Tuning a minibinder against a Synechococcus protein

The starting design is a helical minibinder of 87 residues, and its target is a putative conserved secreted protein from an unclassified Synechococcus, possibly just one domain of it.

Target sequence: MGWLVCAQPVCGFDREQVLEQMRQSRPADLQVLIERPAPVGTMSIGIYGVKPTPSNPDTRSYQLWEESASDLNVYFESVNCSTAKPVRVKRTQLVVYVRTLNPGGPITDVNREDHLVWWAACVPEVAGTDPATLRQKALDLGFSTLIPEQQEQFPALAR

Starting binder: MKKVTKEDFEELKKFVRKARKEKLSKKEFLKELKEFQKKYPAFRFDEKQQRFARKVLLNILLNFVLTGPDADEDVFFDFLERFLLKR

Co-folded model of the target and the binder:
């Protein structure tokens, strides 16, 4: 009489259950911005819960939903929507990344996610639109389209 | 596994709000989380059977407490309620 002892890589069978719970718990207002191939299935990135920050009228906060067949992460980010300082702020537990963007400027594989997120948070009526097509929209909003893109990073507040 | 009740979830919200208000460090938060789990068994995870559930919940809570000072609590807790109480 043969036995199958738990030979699966998930001797916590909970992974598939947790992933299904995550899929069922997706926010109703989730705006999926990117879907791309992953080693298993697809990876998708979206944002939800976009709102102005009370302390700074140029700043909006949102929650970033990053989902794959093997993981879910929720991140807490913000953008500056001003024409002078368009920025995406990504916070990790260790490092804060501040990415200056050029709305209406050239889009590459490197900056496409940042622009998709920034447009969705700052100008929701065009969320999900290809940022490469938004030069005239950026000009209408007062952006120069000539901002040098850069990333700065800072230590997260040690606690 | 143990089902999180609405009453359990209300206590989790209080705990997380307190941790944010007090600006707990990662080390302080983890220490207080262990004490919270002693009081509320629904949030204890079997290390063999529920490693992934524990990892996902812990990472999400840490991100909210440590990196989301301006995050909308209602939006976050609406998601967390659906995730933990599911149907």
């Amino acid at each position: 009489m043969g036995w199958l002892v738990c030979a699966q890589p998930v001797c916590g069978f909970d992974r598939e259950q947790v992933l299904e719970q995550m899929r069922q718990s997706r926010p109703a207002d989730l705006q999926v911005l990117i879907e791309r191939p992953a080693p298993v299935g697809t990876m998708s990135i979206g944002i939800y819960g976009v709102k102005p920050t009370p302390s700074n009228p140029d700043t909006r906060s949102y929650q970033l939903w990053e989902e794959s067949a093997s993981d879910l992460n929720v991140y807490f980010e913000s953008v500056n929507c001003s024409t002078a300082k368009p920025v995406r702020v990504k916070r990790t537990q260790l490092v804060v990344y501040v990415r200056t963007l050029n709305p209406g400027g050239p889009i590459t594989d490197v900056n496409r996610e940042d622009h998709l997120v920034w447009w969705a948070a700052c100008v929701p009526e065009v969320a999900g639109t290809d940022p490469a097509t938004l030069r005239q929209k950026a000009l209408d909003l007062g952006f120069s389209t000539l901002i040098p893109e850069q990333q700065e990073q800072f230590p997260a507040l040690a606690r | 596994m143990k089902k999180v009740t609405k009453e359990d979830f209300e206590e989790l919200k209080k705990f997380v709000r307190k941790a944010r208000k007090e600006k707990l460090s990662k080390k302080e938060f983890l220490k207080e989380l262990k004490e919270f789990q002693k009081k509320y068994p629904a949030f204890r995870f079997d290390e063999k059977q529920q490693r992934f559930a524990r990892k996902v919940l812990l990472n999400i809570l840490l991100n909210f407490v440590l990196t989301g000072p301006d995050a909308d609590e209602d939006v976050f807790f609406d998601f967390l309620e659906r995730f933990l109480l599911k149907r």

The binder meets the target mainly through its third and fourth helices. Together they cover a target helix running past Val18, Met22 and Ser25, and the neighbouring strands that carry Trp65, Val74 and Phe76. Binder loops reach the target's Lys51, Arg91 and Arg159.

Every structure here is computed, and every verdict on binding comes from assessing those modelled interfaces, with nothing measured. Each round mutates the parent sequence, meaning the best design so far, and is compared with it.

Round 1. Changing glycine 68 to proline decreases predicted affinity. In the loop after helix 3, the glycine only grazes the target's Phe76, whereas the proline rests against the target's Arg91. The binder's Asn63 loses touch with Phe76 as nearby contacts rearrange. Proline restricts the backbone, which may suit this turn poorly, and the starting design remains the parent sequence.

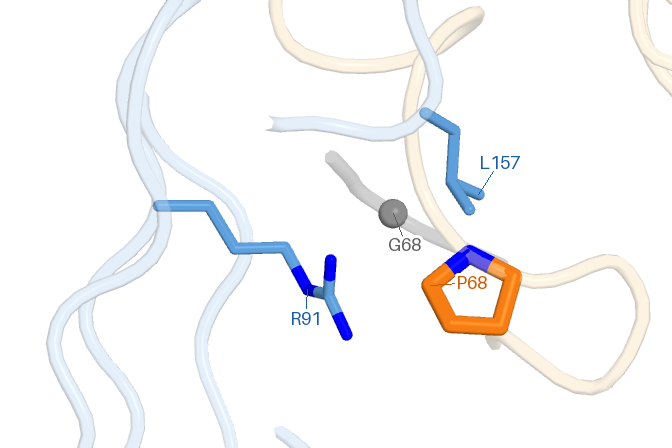
Glycine 68 to proline near target Arg91 and Leu157, with the old binder laid onto the new pose; in all close-ups the old side chain is gray, the new one orange and the target blue. Dashes in these pictures mark polar contacts in a single prediction; only those that persist from model to model count as bonds in the text.

Round 2. With lysine 26 to phenylalanine, the modelled interaction gets much weaker. The lysine, on helix 2, donates a hydrogen bond to the target's Gln93, while the ring cannot and hardly reaches that residue. The lost bond may contribute, as may the difficulty of fitting a rigid aromatic group at this polar edge. The mutation is dropped.

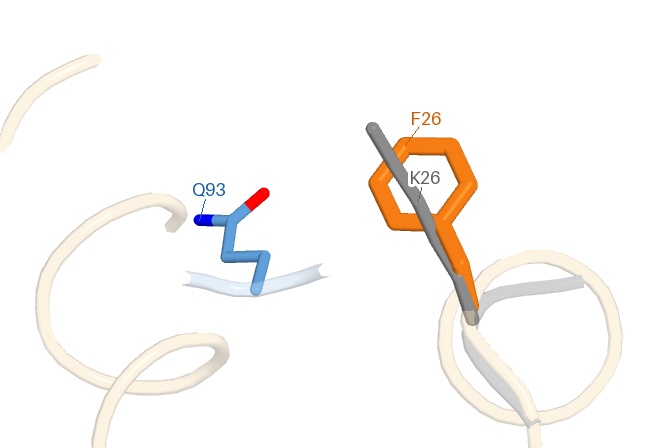
Lysine 26 to phenylalanine beside target Gln93, with the old binder laid onto the new pose.

Round 3. Mutating phenylalanine 79 to alanine has a strongly negative predicted effect. From helix 4, the ring nestles among the target's Ser25, Trp65 and Val74, between its helix and its strands. Alanine's methyl group makes only glancing contacts there, probably leaving a hollow in a largely nonpolar patch. Phe79 stays.

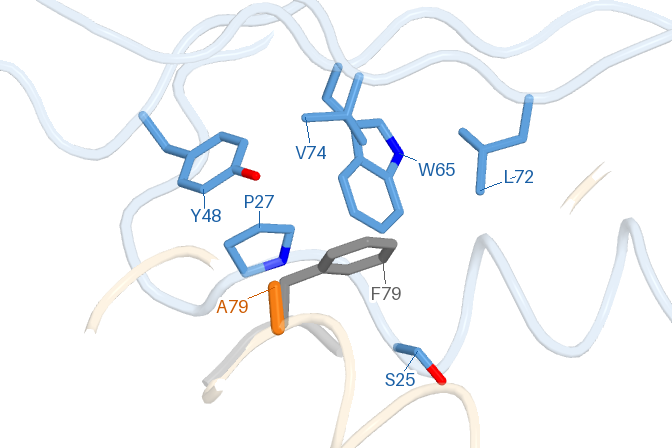
Phenylalanine 79 to alanine among target Ser25, Pro27, Tyr48, Trp65, Leu72 and Val74.

Round 4. Predicted affinity increases when arginine 51 is changed to glutamate. Neither side chain does much directly: this helix 3 position goes from skimming the target's Asp14 to skimming its Pro9. Around it, the binder's Phe52 and Ala53 give up backbone hydrogen bonds to Asp14, while its Ile60 and Phe79 gain contact with the target's Leu72. The benefit may come from this reseating, though the contacts do not show why the charge reversal causes it. Glu51 joins the parent sequence.

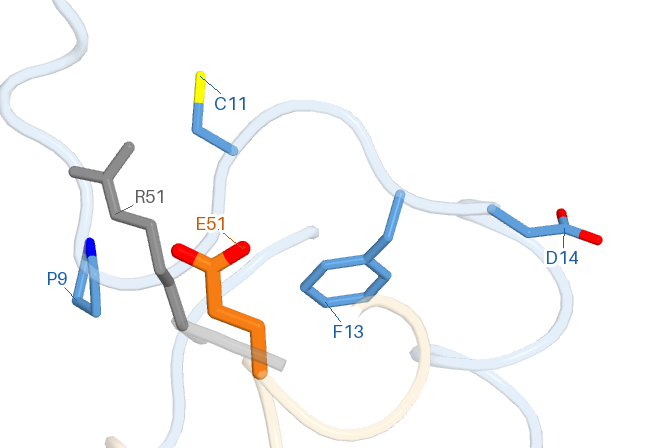
Arginine 51 to glutamate near target Pro9, Cys11, Phe13 and Asp14.

Round 5. Replacing isoleucine 60 with asparagine makes the modelled interaction stronger. The isoleucine, on helix 3, lies against the target's Leu72 and Val74, and the asparagine instead forms hydrogen bonds with their backbone. An amide can both donate and accept, which suits the exposed edge of a strand and probably explains the gain. The binder's Asn63 also picks up a hydrogen bond to the target's Asn73. Asn60 is carried forward.

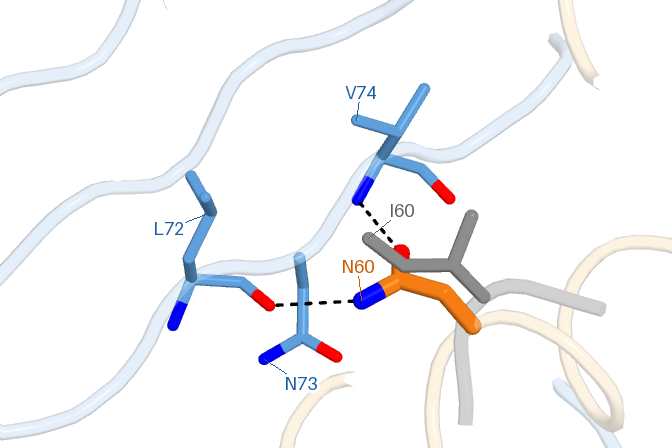
Isoleucine 60 to asparagine alongside target Leu72, Asn73 and Val74.

Round 6. The predicted effect of lysine 55 to glutamate is strongly negative, and the complex no longer settles into a trustworthy arrangement. In the parent sequence, this helix 3 lysine donates a hydrogen bond to the backbone of the target's Ser70. Glutamate cannot do that and might be repelled by the target's adjacent Asp71, but its own contacts cannot be read from so uncertain a model. Lys55 is retained.

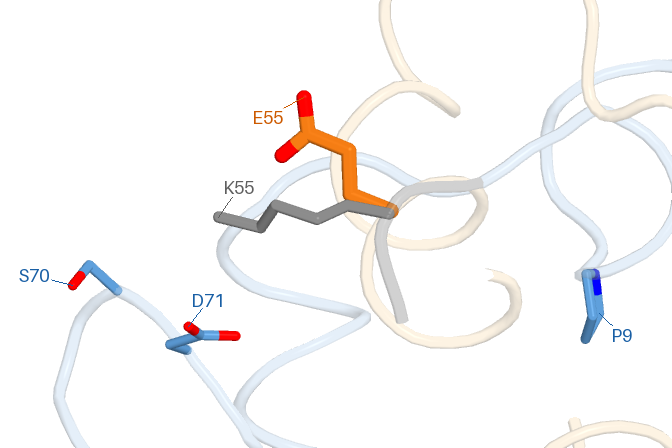
Lysine 55 to glutamate near target Pro9, Ser70 and Asp71.

Round 7. Aspartate 72 to arginine leaves predicted affinity about the same. The aspartate, in the loop before helix 4, forms a salt bridge with the target's Lys51. Arginine puts a like charge beside that lysine, but also makes hydrogen bonds to the target's Gln63 and the backbone of its Gly49. These plausibly offset the loss, and the parent sequence keeps Asp72.

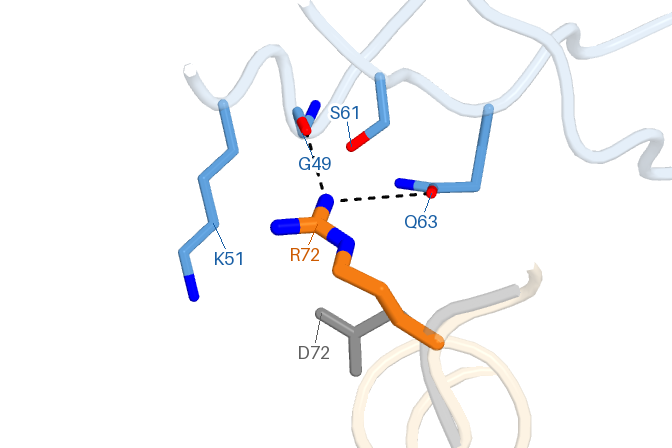
Aspartate 72 to arginine among target Gly49, Lys51, Ser61 and Gln63.

Round 8. Swapping arginine 82 for lysine sharply decreases predicted affinity. The arginine, on helix 4, lies against the target's Ser25 and Pro27 and hydrogen bonds to the Ser25 backbone. Lysine only brushes Ser25, and the binder's Phe79 loses that contact too. Since the charge is unchanged, the reach and flat shape of arginine's guanidinium group seem to be what matter. Arg82 stays.

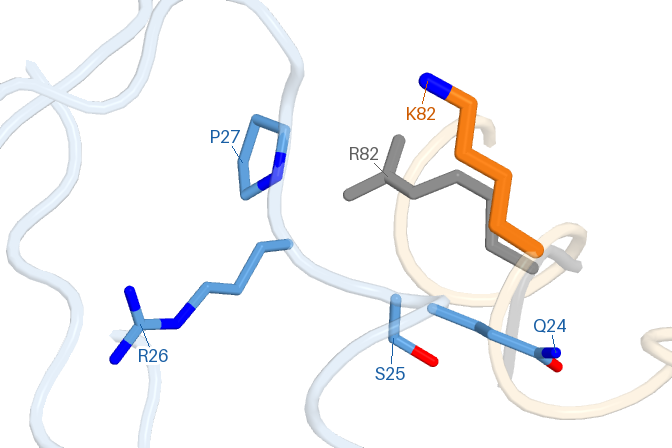
Arginine 82 to lysine beside target Gln24, Ser25, Arg26 and Pro27.

Round 9. For lysine 23 to tyrosine, the predicted effect is neutral. Both side chains lean from a binder loop onto Arg159, the target's last residue. Either a long chain or a ring can apparently supply this peripheral contact, and the parent sequence is unchanged.

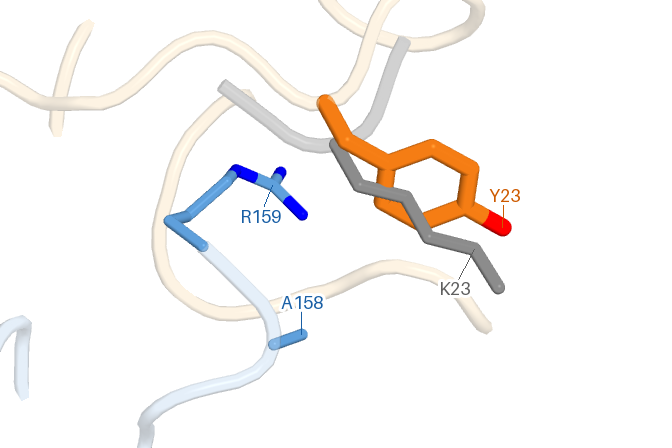
Lysine 23 to tyrosine next to target Ala158 and Arg159.

Round 10. The modelled interaction becomes far weaker with aspartate 72 to isoleucine. The salt bridge to the target's Lys51 gives way to contacts with its Ser61, Tyr62, Gln63 and Phe76, and the binder's Ala71 comes away from Phe76. Arginine also gave up the salt bridge, at no clear cost, so the likelier problem is a branched, nonpolar group that offers no hydrogen bonds to polar neighbours. The mutation is discarded.

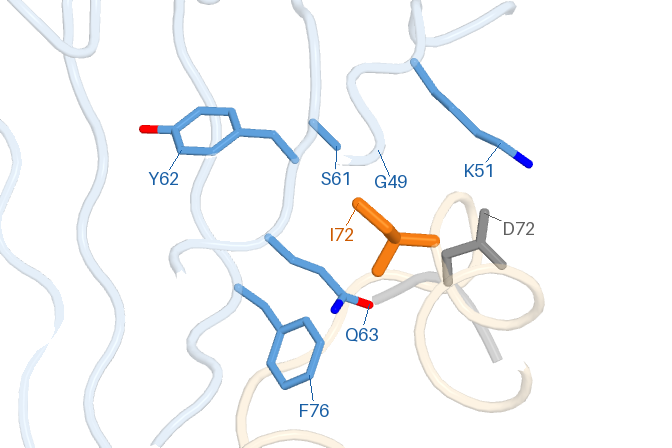
Aspartate 72 to isoleucine among target Lys51, Ser61, Tyr62, Gln63 and Phe76.

Round 11. Predicted affinity holds steady on changing glutamate 28 to histidine. The glutamate, on helix 2, has only a faint contact with the target's Arg159, and the histidine has no consistent partner. The position seems to contribute little, and Glu28 remains.

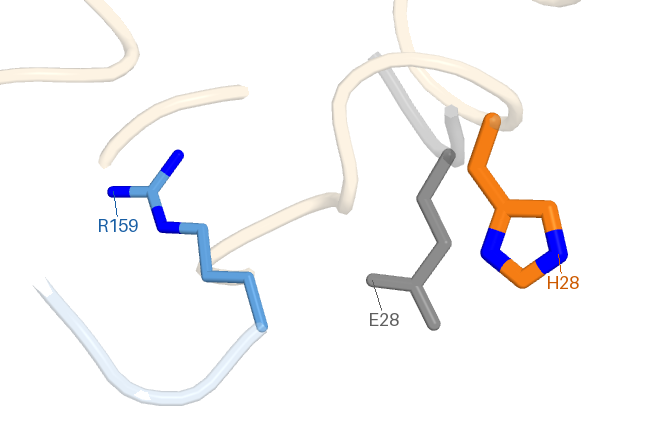
Glutamate 28 to histidine near target Arg159.

Round 12. Lysine 26 to leucine makes no real difference to the modelled interaction. In the current parent sequence the lysine merely grazes the target's Gln93, and leucine makes no lasting contact. A hydrogen bond from here is thus dispensable in this setting. The penalty in round 2 may reflect the ring's bulk or the different parent sequence. Lys26 is left in place.

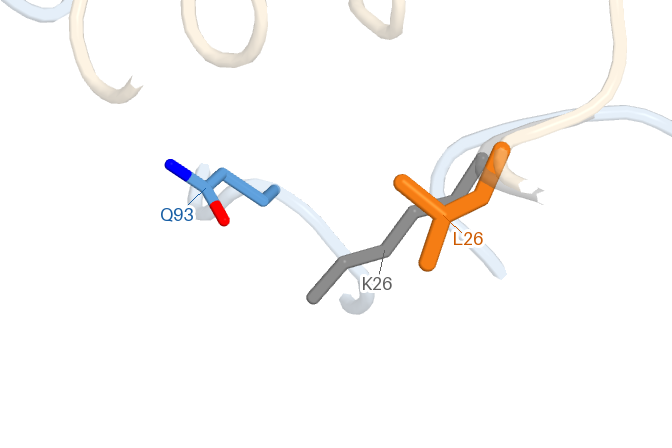
Lysine 26 to leucine near target Gln93.

Round 13. Phenylalanine 64 to tryptophan has essentially no predicted effect. Either ring, projecting from helix 3, rests on the target's Phe76. With tryptophan, the binder's Val65 gains a backbone hydrogen bond to the target's Arg159, but its Asn63 loses the bond to Asn73. There appears to be room for a larger aromatic but no net reward, so Phe64 stays.

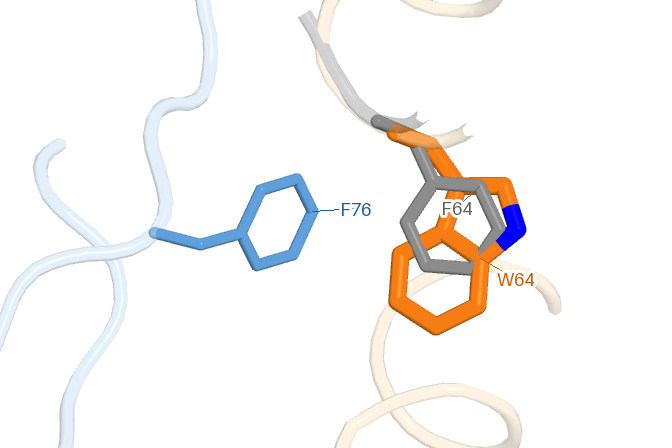
Phenylalanine 64 to tryptophan against target Phe76.

Round 14. Changing threonine 67 to serine increases predicted affinity. Just past helix 3, the threonine sits at the fringe of the target's Phe76 and Arg91, whereas serine settles against Phe76. The binder's Val65 and Pro69 also engage the target's Arg159, through a backbone hydrogen bond and a close contact respectively. Shedding a methyl group may let the loop fit more snugly. Ser67 enters the parent sequence.

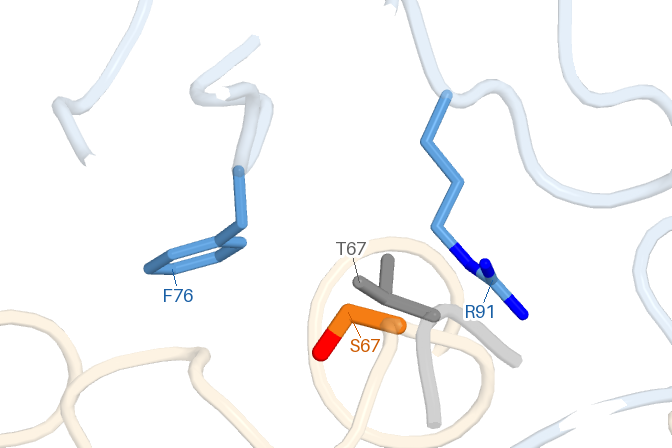
Threonine 67 to serine beside target Phe76 and Arg91.

Round 15. Mutating phenylalanine 83 to glycine greatly weakens the modelled interaction. The ring, late in helix 4, covers the target's Gln21 and Ser25, and the residue's backbone hydrogen bonds to Gln21. Glycine scarcely meets either, and the binder's Arg82 and Lys55 lose hydrogen bonds to the target's Gln24 and Ser70. Lost surface and a more flexible helix could both contribute. Phe83 is kept.

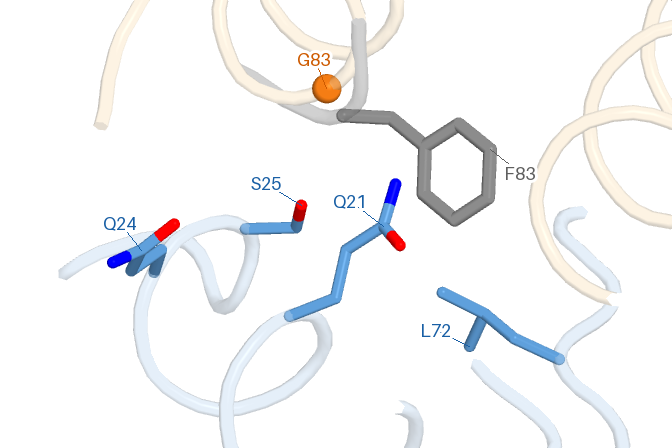
Phenylalanine 83 to glycine near target Gln21, Gln24, Ser25 and Leu72.

Round 16. Predicted affinity decreases steeply with asparagine 63 to serine. From helix 3, the asparagine hydrogen bonds to the target's Asn73, Gln93 and Val74 backbone, and also touches its Tyr75. Serine preserves only the Val74 bond. A short hydroxyl side chain seems unable to link the strand and the Gln93 loop as the amide does, and Asn63 remains.

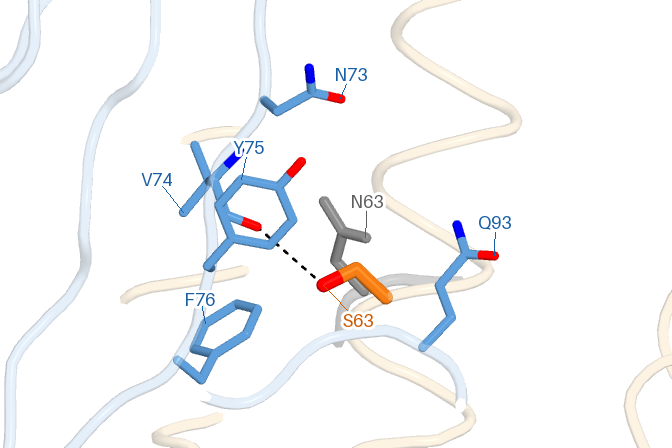
Asparagine 63 to serine among target Asn73, Val74, Tyr75, Phe76 and Gln93.

Round 17. Phenylalanine 79 to isoleucine has a large negative predicted effect. Isoleucine still meets the target's Trp65 and adds its Pro27 and Tyr48, but gives up Ser25, Leu72 and Val74. Taken with the alanine result, this suggests that being hydrophobic is not enough and that the site needs the span of a flat ring. The parent sequence keeps Phe79.

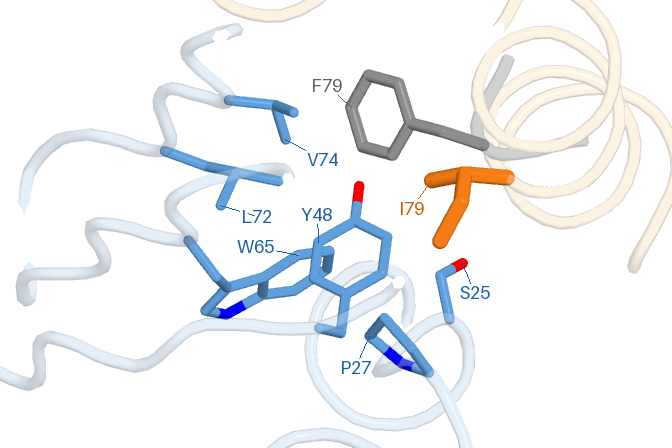
Phenylalanine 79 to isoleucine among target Ser25, Pro27, Tyr48, Trp65, Leu72 and Val74.

Round 18. With serine 67 to tryptophan, predicted affinity decreases substantially. Serine's contact with the target's Phe76 is replaced by a broad spread over its Tyr75, Arg91, Thr92, Gln93 and Ala156, including a hydrogen bond to the Gln93 backbone. However, the binder's Leu66 loses Gln93, and its Lys23 and Pro69 lose contacts with Arg159. The bulky ring probably gains its surface by displacing neighbours, and it is not adopted.

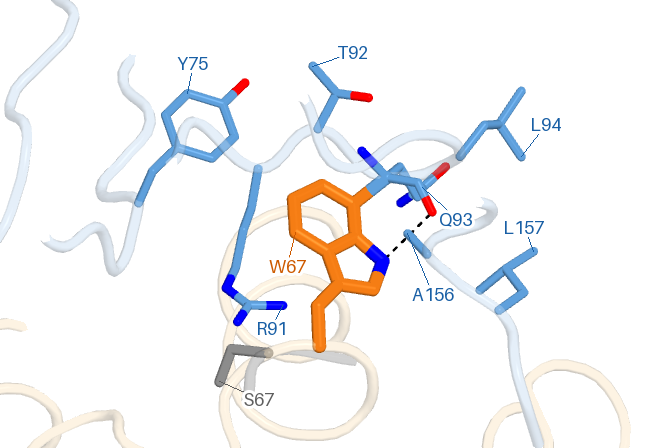
Serine 67 to tryptophan among target Tyr75, Arg91, Thr92, Gln93 and Ala156.

The best design overall is the one from round 14, combining arginine 51 to glutamate, isoleucine 60 to asparagine and threonine 67 to serine. Its predicted binding is far stronger than the starting design's, and its interface is modelled with confidence.

Final binder: MKKVTKEDFEELKKFVRKARKEKLSKKEFLKELKEFQKKYPAFRFDEKQQEFARKVLLNNLLNFVLSGPDADEDVFFDFLERFLLKR

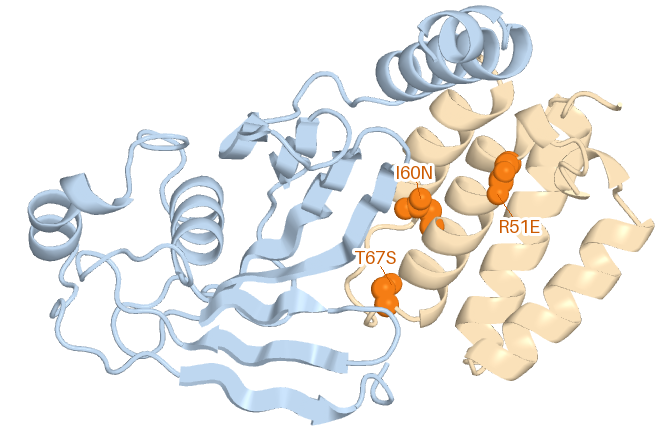
The whole final complex, with the target pale blue, the binder pale orange and the side chains that differ from the start as orange spheres.

What does this target want? Along its strand from Leu72 to Val74, the predictions favor amides, with binder Asn60 and Asn63 bonding to the backbone and Asn63 also reaching the target's Gln93. Beside the target's helix they favor aromatic rings: binder Phe79 between Ser25 and Trp65, and Phe83 over Gln21 and Ser25. Binder Arg82 and Lys55 supply hydrogen bonds to the target backbone at Ser25 and Ser70.

Around those anchors, the models prefer a small serine at binder position 67, glycine over proline at 68, a charged side chain able to hydrogen bond at 72, and glutamate over arginine at 51. Positions 23 and 28 tolerate the changes tried, and 64 accepts either phenylalanine or tryptophan. The predictions argue against shrinking the side chain at 63, 79 or 83, and against lysine at 82, glutamate at 55, isoleucine at 72, phenylalanine at 26 and tryptophan at 67.